Interviewer: A phenylalanine on a helix of the PID domain of Drosophila Disabled sits at the heart of the site this minibinder covers.

The target sequence: FGDGVQFKAKLIGILEVGEARGDRMCQEALQDLKMAIRAAGEHKQRITIHVTIDGLRLRDEKTGDSLYHHPVHKISFIAQDMTDSRAFGYIFGSPDSGHRFFGIKTDKAASQVVLAMRDLFQVVFELKKKEIEMARQQIQGKSLHDHSSQLAS

The starting binder: SDNPLISDQMVKDFREALEEVQEILDRIREGKRKGIDPAYARKIVLNFISILEILRDFFGTHPELYRRAQNFIDRFKALLQ

Co-folded model of the target and the binder:
């Protein structure tokens, strides 16, 4: 993911949800959000979705302003809309902060974004695992005694 | 339907990593008893806490691994006091 990947989309809405995962819950949330925005007569906000090593970032397409930044390790579930190939959603949050479902309407097939997010998840996990191994090697290769004996120099 | 973010391989890898973290904790404890530079020790401890918090979050859907990671996080945090 070097420079990351971006996708044009619209934010359907955000909904608090009671669980960190569940496809049926996410499908219902997607339909609820679509119905709510249609009933309100509001236009969906145009965004770009940036899938980078730092996580998922949603930006306003017109201004470029960062609207949301969601580290991938706090994304607990991703659901593709079963009734709309250009919609998906994801759950962001933690037990402490609660869980929020983000419903997204994509300009192209939503599967492109879903696959990119799943690939990002795997890459970040492997990176963090590698960081533990590198830190372990530093402690093993660099004696902690070396730092105490070098205090005067 | 079933869209697991956490593979069986990731579970295996993290379980193995957690077994190694105990040795790391013991080495830092020993270094502190032997007079390691406190600023250096603090930097190492904070780095491990940061990594473990991210890995813990990955396994929020695996209570045993989440709890083991949190236990190590708490033990590393105790070294900062």

What surrounds that residue?

Designer: Target Phe125 meets binder Met10 and Asp13 from helix 1, and Leu55, Phe58 and Phe59 from helix 2. All structures and binding outcomes here are predicted, not measured. Each variant builds on, and is compared with, the best design so far, the incumbent.

Interviewer: What's the binding outcome of Phe58→Met?

Designer: A large predicted improvement, making it the incumbent. Both side chains touch target His73, Phe121, Val124 and Phe125, so the partners alone don't explain it. Flexible methionine may fit this largely hydrophobic patch better than a rigid ring.

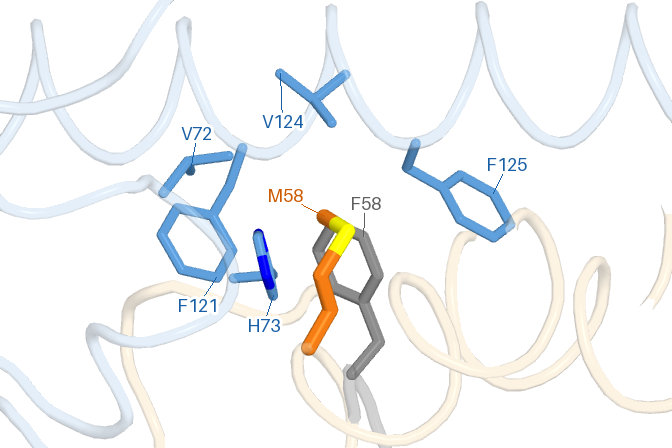
Phe58→Met, old side chain gray and new orange, with target His73, Phe121, Val124 and Phe125 in blue. In every panel, a dashed line is a polar contact in that particular model; a bond that most other predictions lack is treated as absent in the text.

Interviewer: Is Arg27→Leu a stronger or weaker binder than the incumbent?

Designer: Neither, as modelled, so arginine stays. Both residues rest against target Ile139 and Gln140 from helix 1, suggesting the charge adds little.

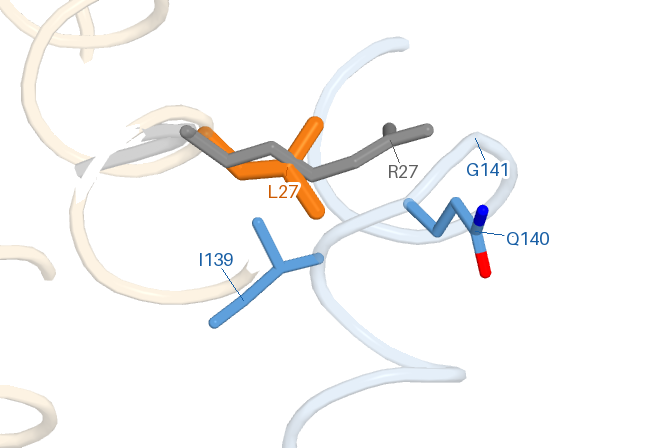
Arg27→Leu beside target Ile139 and Gln140.

Interviewer: Up, down, or flat: binding after Ile54→Phe?

Designer: Slightly up in the prediction, and the change is kept. On helix 2, the ring retains isoleucine's contacts with target His73 and Lys128 and also reaches Val124, perhaps burying a little more hydrophobic surface.

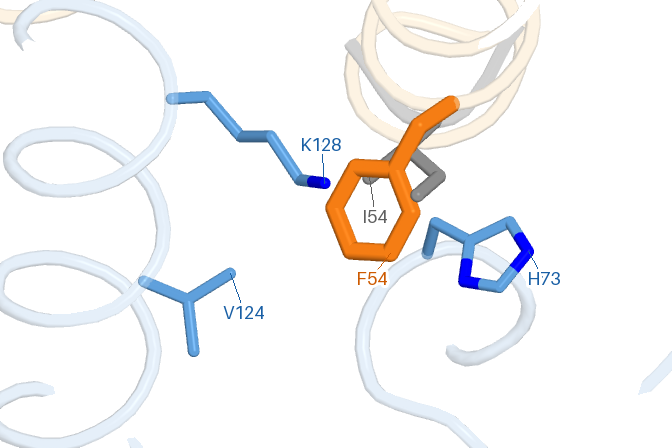
Ile54→Phe with target His73, Val124 and Lys128.

Interviewer: Were the binder to carry Phe54→Val, how would it fare?

Designer: Probably worse, by prediction, so phenylalanine remains. Valine still meets target His73 and Lys128 but falls short of Val124. Binder Asp2 also loses its salt bridge to target Arg21, and either loss could matter.

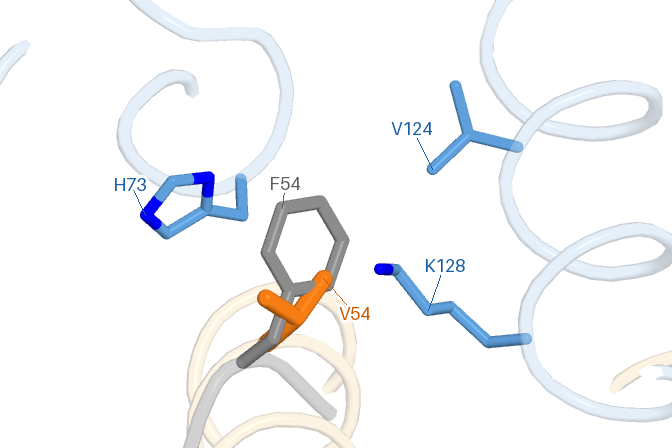
Phe54→Val with target His73, Val124 and Lys128.

Interviewer: What comes of Phe14→Met/Gly31→Met?

Designer: No meaningful computed shift, and neither helix 1 change is kept. Met14 takes over the contact with target Phe125. Met31 reaches target Lys142 and Ser143, where glycine has no steady partner, without evident net benefit.

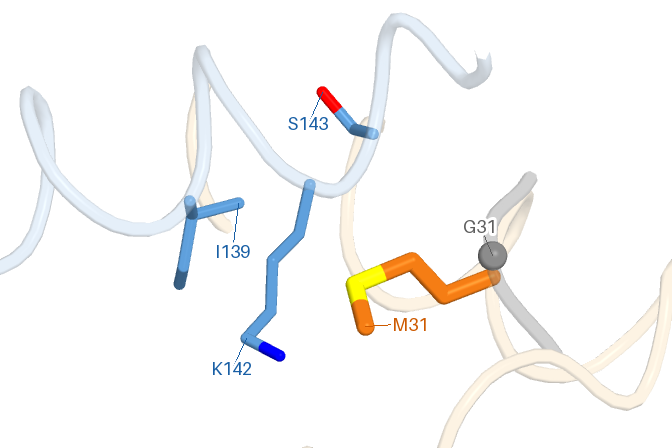
Gly31→Met near target Lys142 and Ser143.

Interviewer: Is Tyr40→Leu/Gly60→Gln stronger or weaker?

Designer: Slightly stronger, as modelled, and both carry forward. On helix 2, Leu40 touches target Lys142, giving up tyrosine's contact with His147 and hydrogen bond to the Gln138 backbone. In the following loop, where glycine makes no lasting contact, Gln60 lies against target Ala20, Ser76 and Pro95 and hydrogen-bonds to His99 and the Gly93 backbone. Neither change can be credited alone.

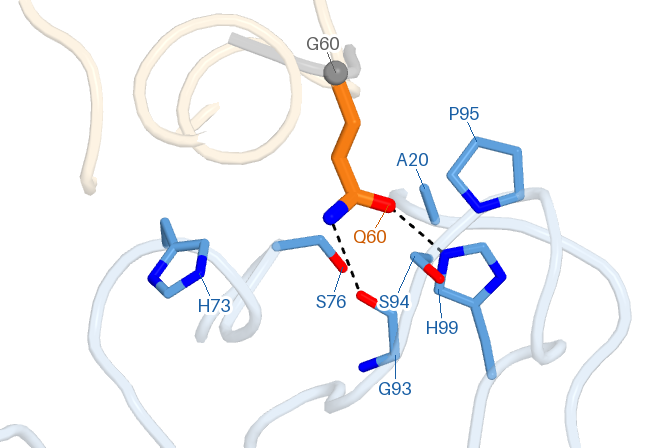
Gly60→Gln among target Ala20, Ser76, Gly93, Pro95 and His99.

Interviewer: Up, down, or flat after Asn3→Ile/Phe54→Gln?

Designer: Predicted flat, so the incumbent holds. In the opening loop, Ile3 trades contacts with target Ser76 and Phe77 for a backbone hydrogen bond to Arg118. Gln54 loses target Val124 but hydrogen-bonds to Lys128, which may compensate.

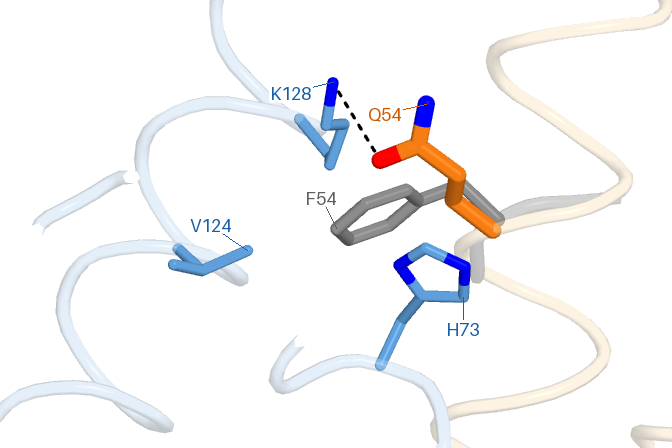
Phe54→Gln with target His73, Val124 and Lys128.

Interviewer: How would the binder fare with Pro4→Asp?

Designer: It is expected to match the incumbent, and proline stays. Aspartate forms a salt bridge with target Arg21, possibly offsetting the loss of proline's contacts with Phe77, Ile78 and Arg118.

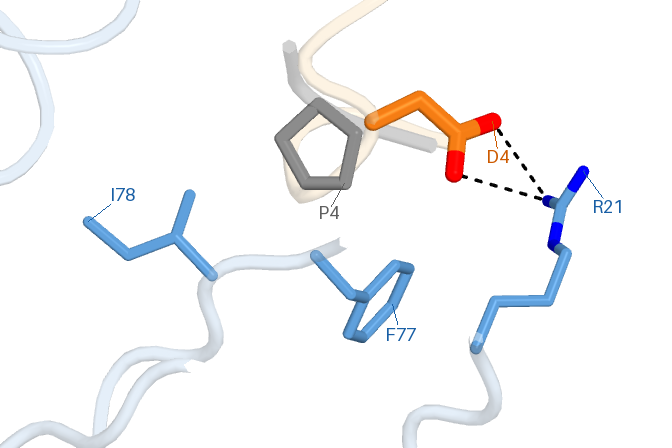
Pro4→Asp near target Arg21, Phe77 and Ile78.

Interviewer: What's the outcome of Asp57→Asn?

Designer: No real predicted shift, so it is set aside. This helix 2 position keeps target His73 but loses its salt bridge to Lys74, which therefore seems dispensable.

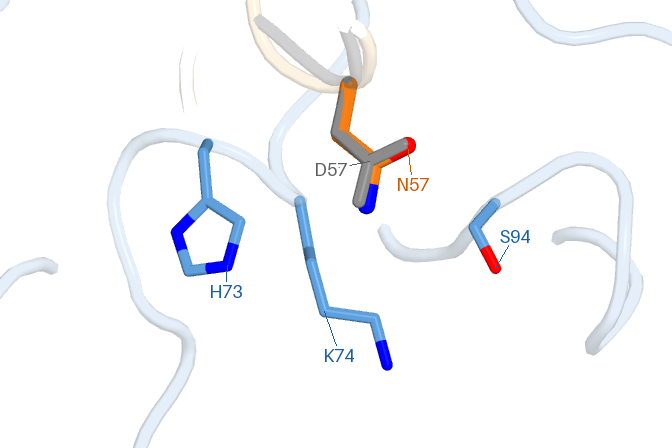
Asp57→Asn beside target His73 and Lys74.

Interviewer: Stronger or weaker with Leu40→Glu?

Designer: About level in the prediction, and leucine stays. Glutamate keeps the contact with target Lys142 and adds a salt bridge to it. The cost of drawing those charges out of water may cancel the gain.

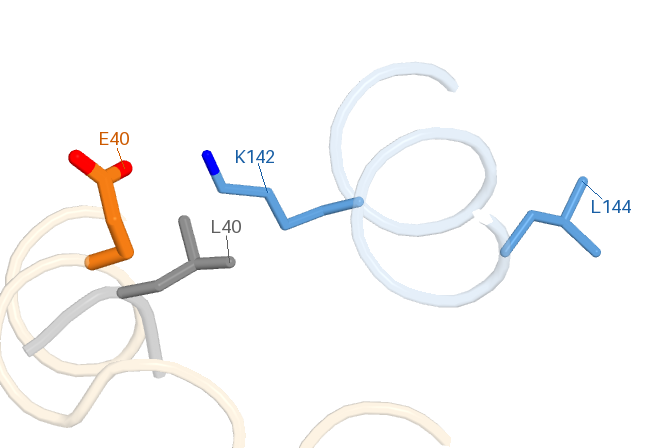
Leu40→Glu near target Lys142 and Leu144.

Interviewer: Up, down, or flat for Phe54→Val on the present incumbent?

Designer: Flat this time, as computed, and it isn't kept. Valine again holds target His73 and Lys128 while losing Val124, so the ring's advantage appears small and dependent on the rest of the binder.

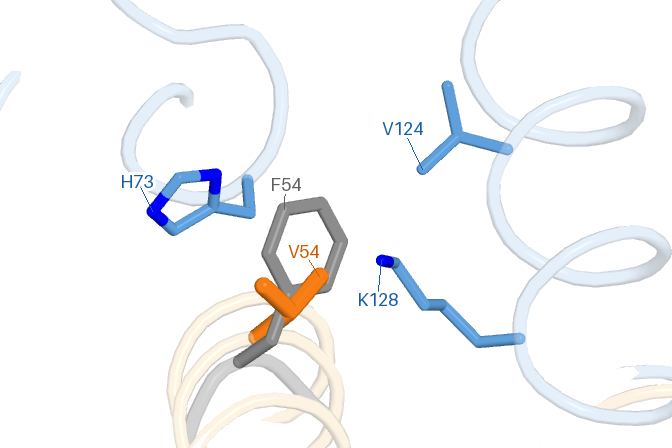
Phe54→Val beside target His73, Val124 and Lys128.

Interviewer: Were it to carry Asp2→Asn, how would it compare?

Designer: Likely on par, by prediction, leaving the incumbent in place. Near the chain's tip, aspartate only grazes target Phe77, and asparagine merely brushes Arg21 and Phe77, so little seems at stake.

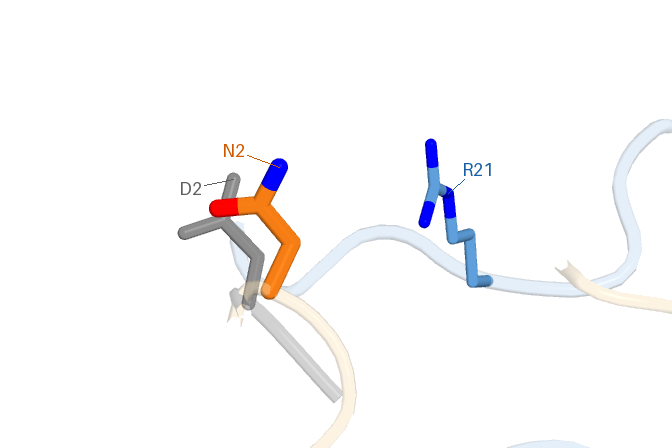
Asp2→Asn near target Arg21.

Interviewer: What does Pro4→Glu/Ile51→His do to binding?

Designer: A predicted reduction, so both are dropped. Glu4 exchanges proline's contacts for a salt bridge with target Arg21. On helix 2, His51 keeps isoleucine's partners, target Glu131 and Ile132, and adds a hydrogen bond to Glu131. Since aspartate is tolerated at position 4, I suspect the polar histidine suits its spot poorly, but the pairing leaves that unproven.

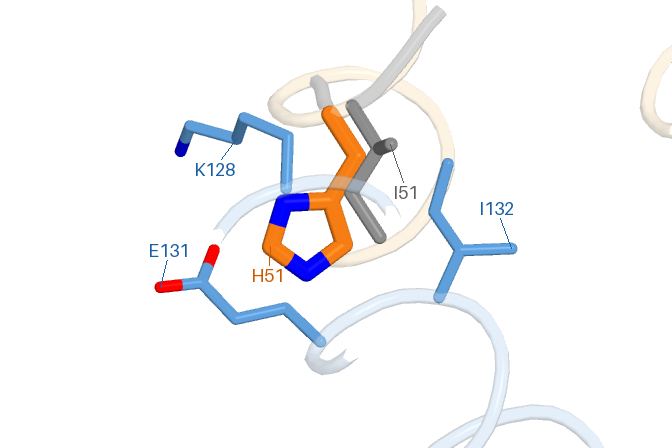
Ile51→His with target Lys128, Glu131 and Ile132.

Interviewer: Is Glu19→Arg/Leu40→Glu stronger or weaker?

Designer: Neither, as modelled, and the incumbent stands. Position 19, on helix 1, has no stable target contact with either charge. Glu40 leaves target Lys142 and only skims Ser143 and His147, so its earlier salt bridge looks unreliable.

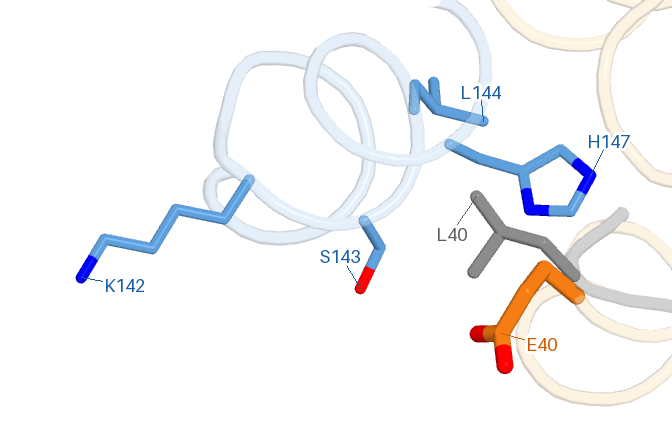
Leu40→Glu near target Lys142, Ser143 and His147.

Interviewer: Up, down, or flat after Leu5→Ile/Met58→Ser?

Designer: Down in the prediction, and neither is kept. In the opening loop, Ile5 retains target Ile78, Arg118 and Phe121 but swaps Phe77 and Met117 for Ile75 and Ser76. Ser58 preserves a backbone hydrogen bond with target His73 yet loses all of methionine's packing, including Phe121, Val124 and Phe125. That emptied patch is a plausible cause, though Ile5 may contribute.

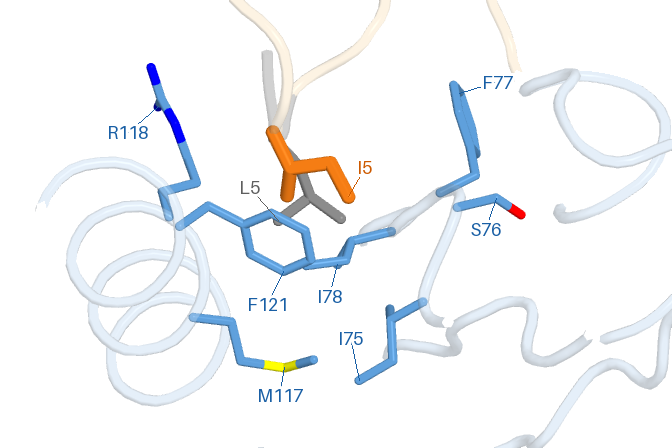
Leu5→Ile among target Phe77, Ile78, Met117, Arg118 and Phe121.

Interviewer: How would Ile51→Met fare?

Designer: It is expected to be on par, so isoleucine stays. Methionine keeps target Glu131 and Ile132 and extends to Lys128, suggesting that either nonpolar side chain serves.

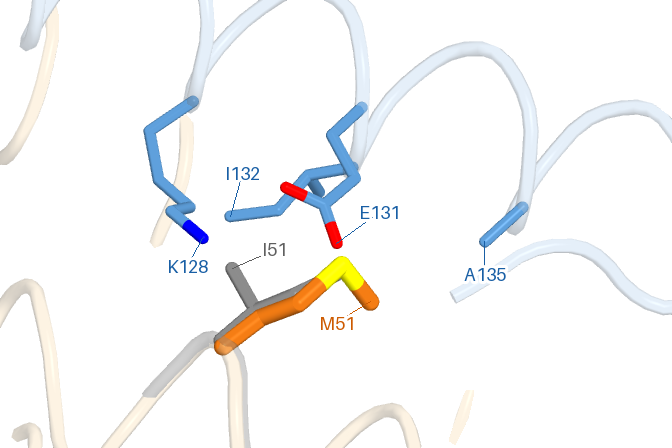
Ile51→Met with target Lys128, Glu131 and Ile132.

Interviewer: What's the binding outcome of Leu40→Trp?

Designer: No meaningful computed shift, and leucine remains. Tryptophan keeps target Lys142 and adds Ile139, but extra bulk at this edge of the site apparently brings little.

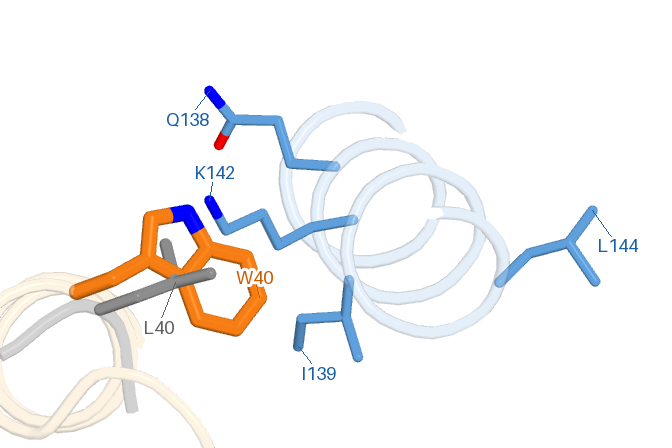
Leu40→Trp beside target Ile139 and Lys142.

Interviewer: Which design comes out best overall?

Designer: The one carrying Tyr40→Leu/Ile54→Phe/Phe58→Met/Gly60→Gln. It is predicted to bind far better than the start, with a confidently modelled interface.

Its sequence: SDNPLISDQMVKDFREALEEVQEILDRIREGKRKGIDPALARKIVLNFISILEFLRDMFQTHPELYRRAQNFIDRFKALLQ

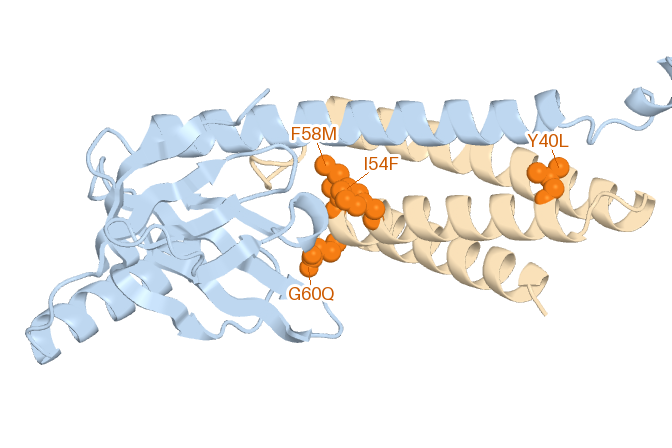
The final complex, target pale blue and binder pale orange, with side chains that differ from the start as orange spheres.

Interviewer: What does this target want from a binder?

Designer: The predictions favor hydrophobic cover over target Phe121, Val124 and Phe125. Binder Met58 is the clearest preference, supported by Leu5, Ile6, Met10, Phe14, Leu55 and Phe59, while Phe54 offers a small, context-dependent benefit. Further along, they favor nonpolar isoleucine or methionine at binder position 51, against target Ile132.

They also slightly favor a hydrogen-bonding glutamine at binder position 60 together with leucine at 40, although position 40 accepts glutamate and tryptophan too. Adding or removing peripheral salt bridges makes little predicted difference. The changes to avoid are a small polar residue at 58 and histidine at 51, with the caution that each fares worse alongside another change and neither appears alone.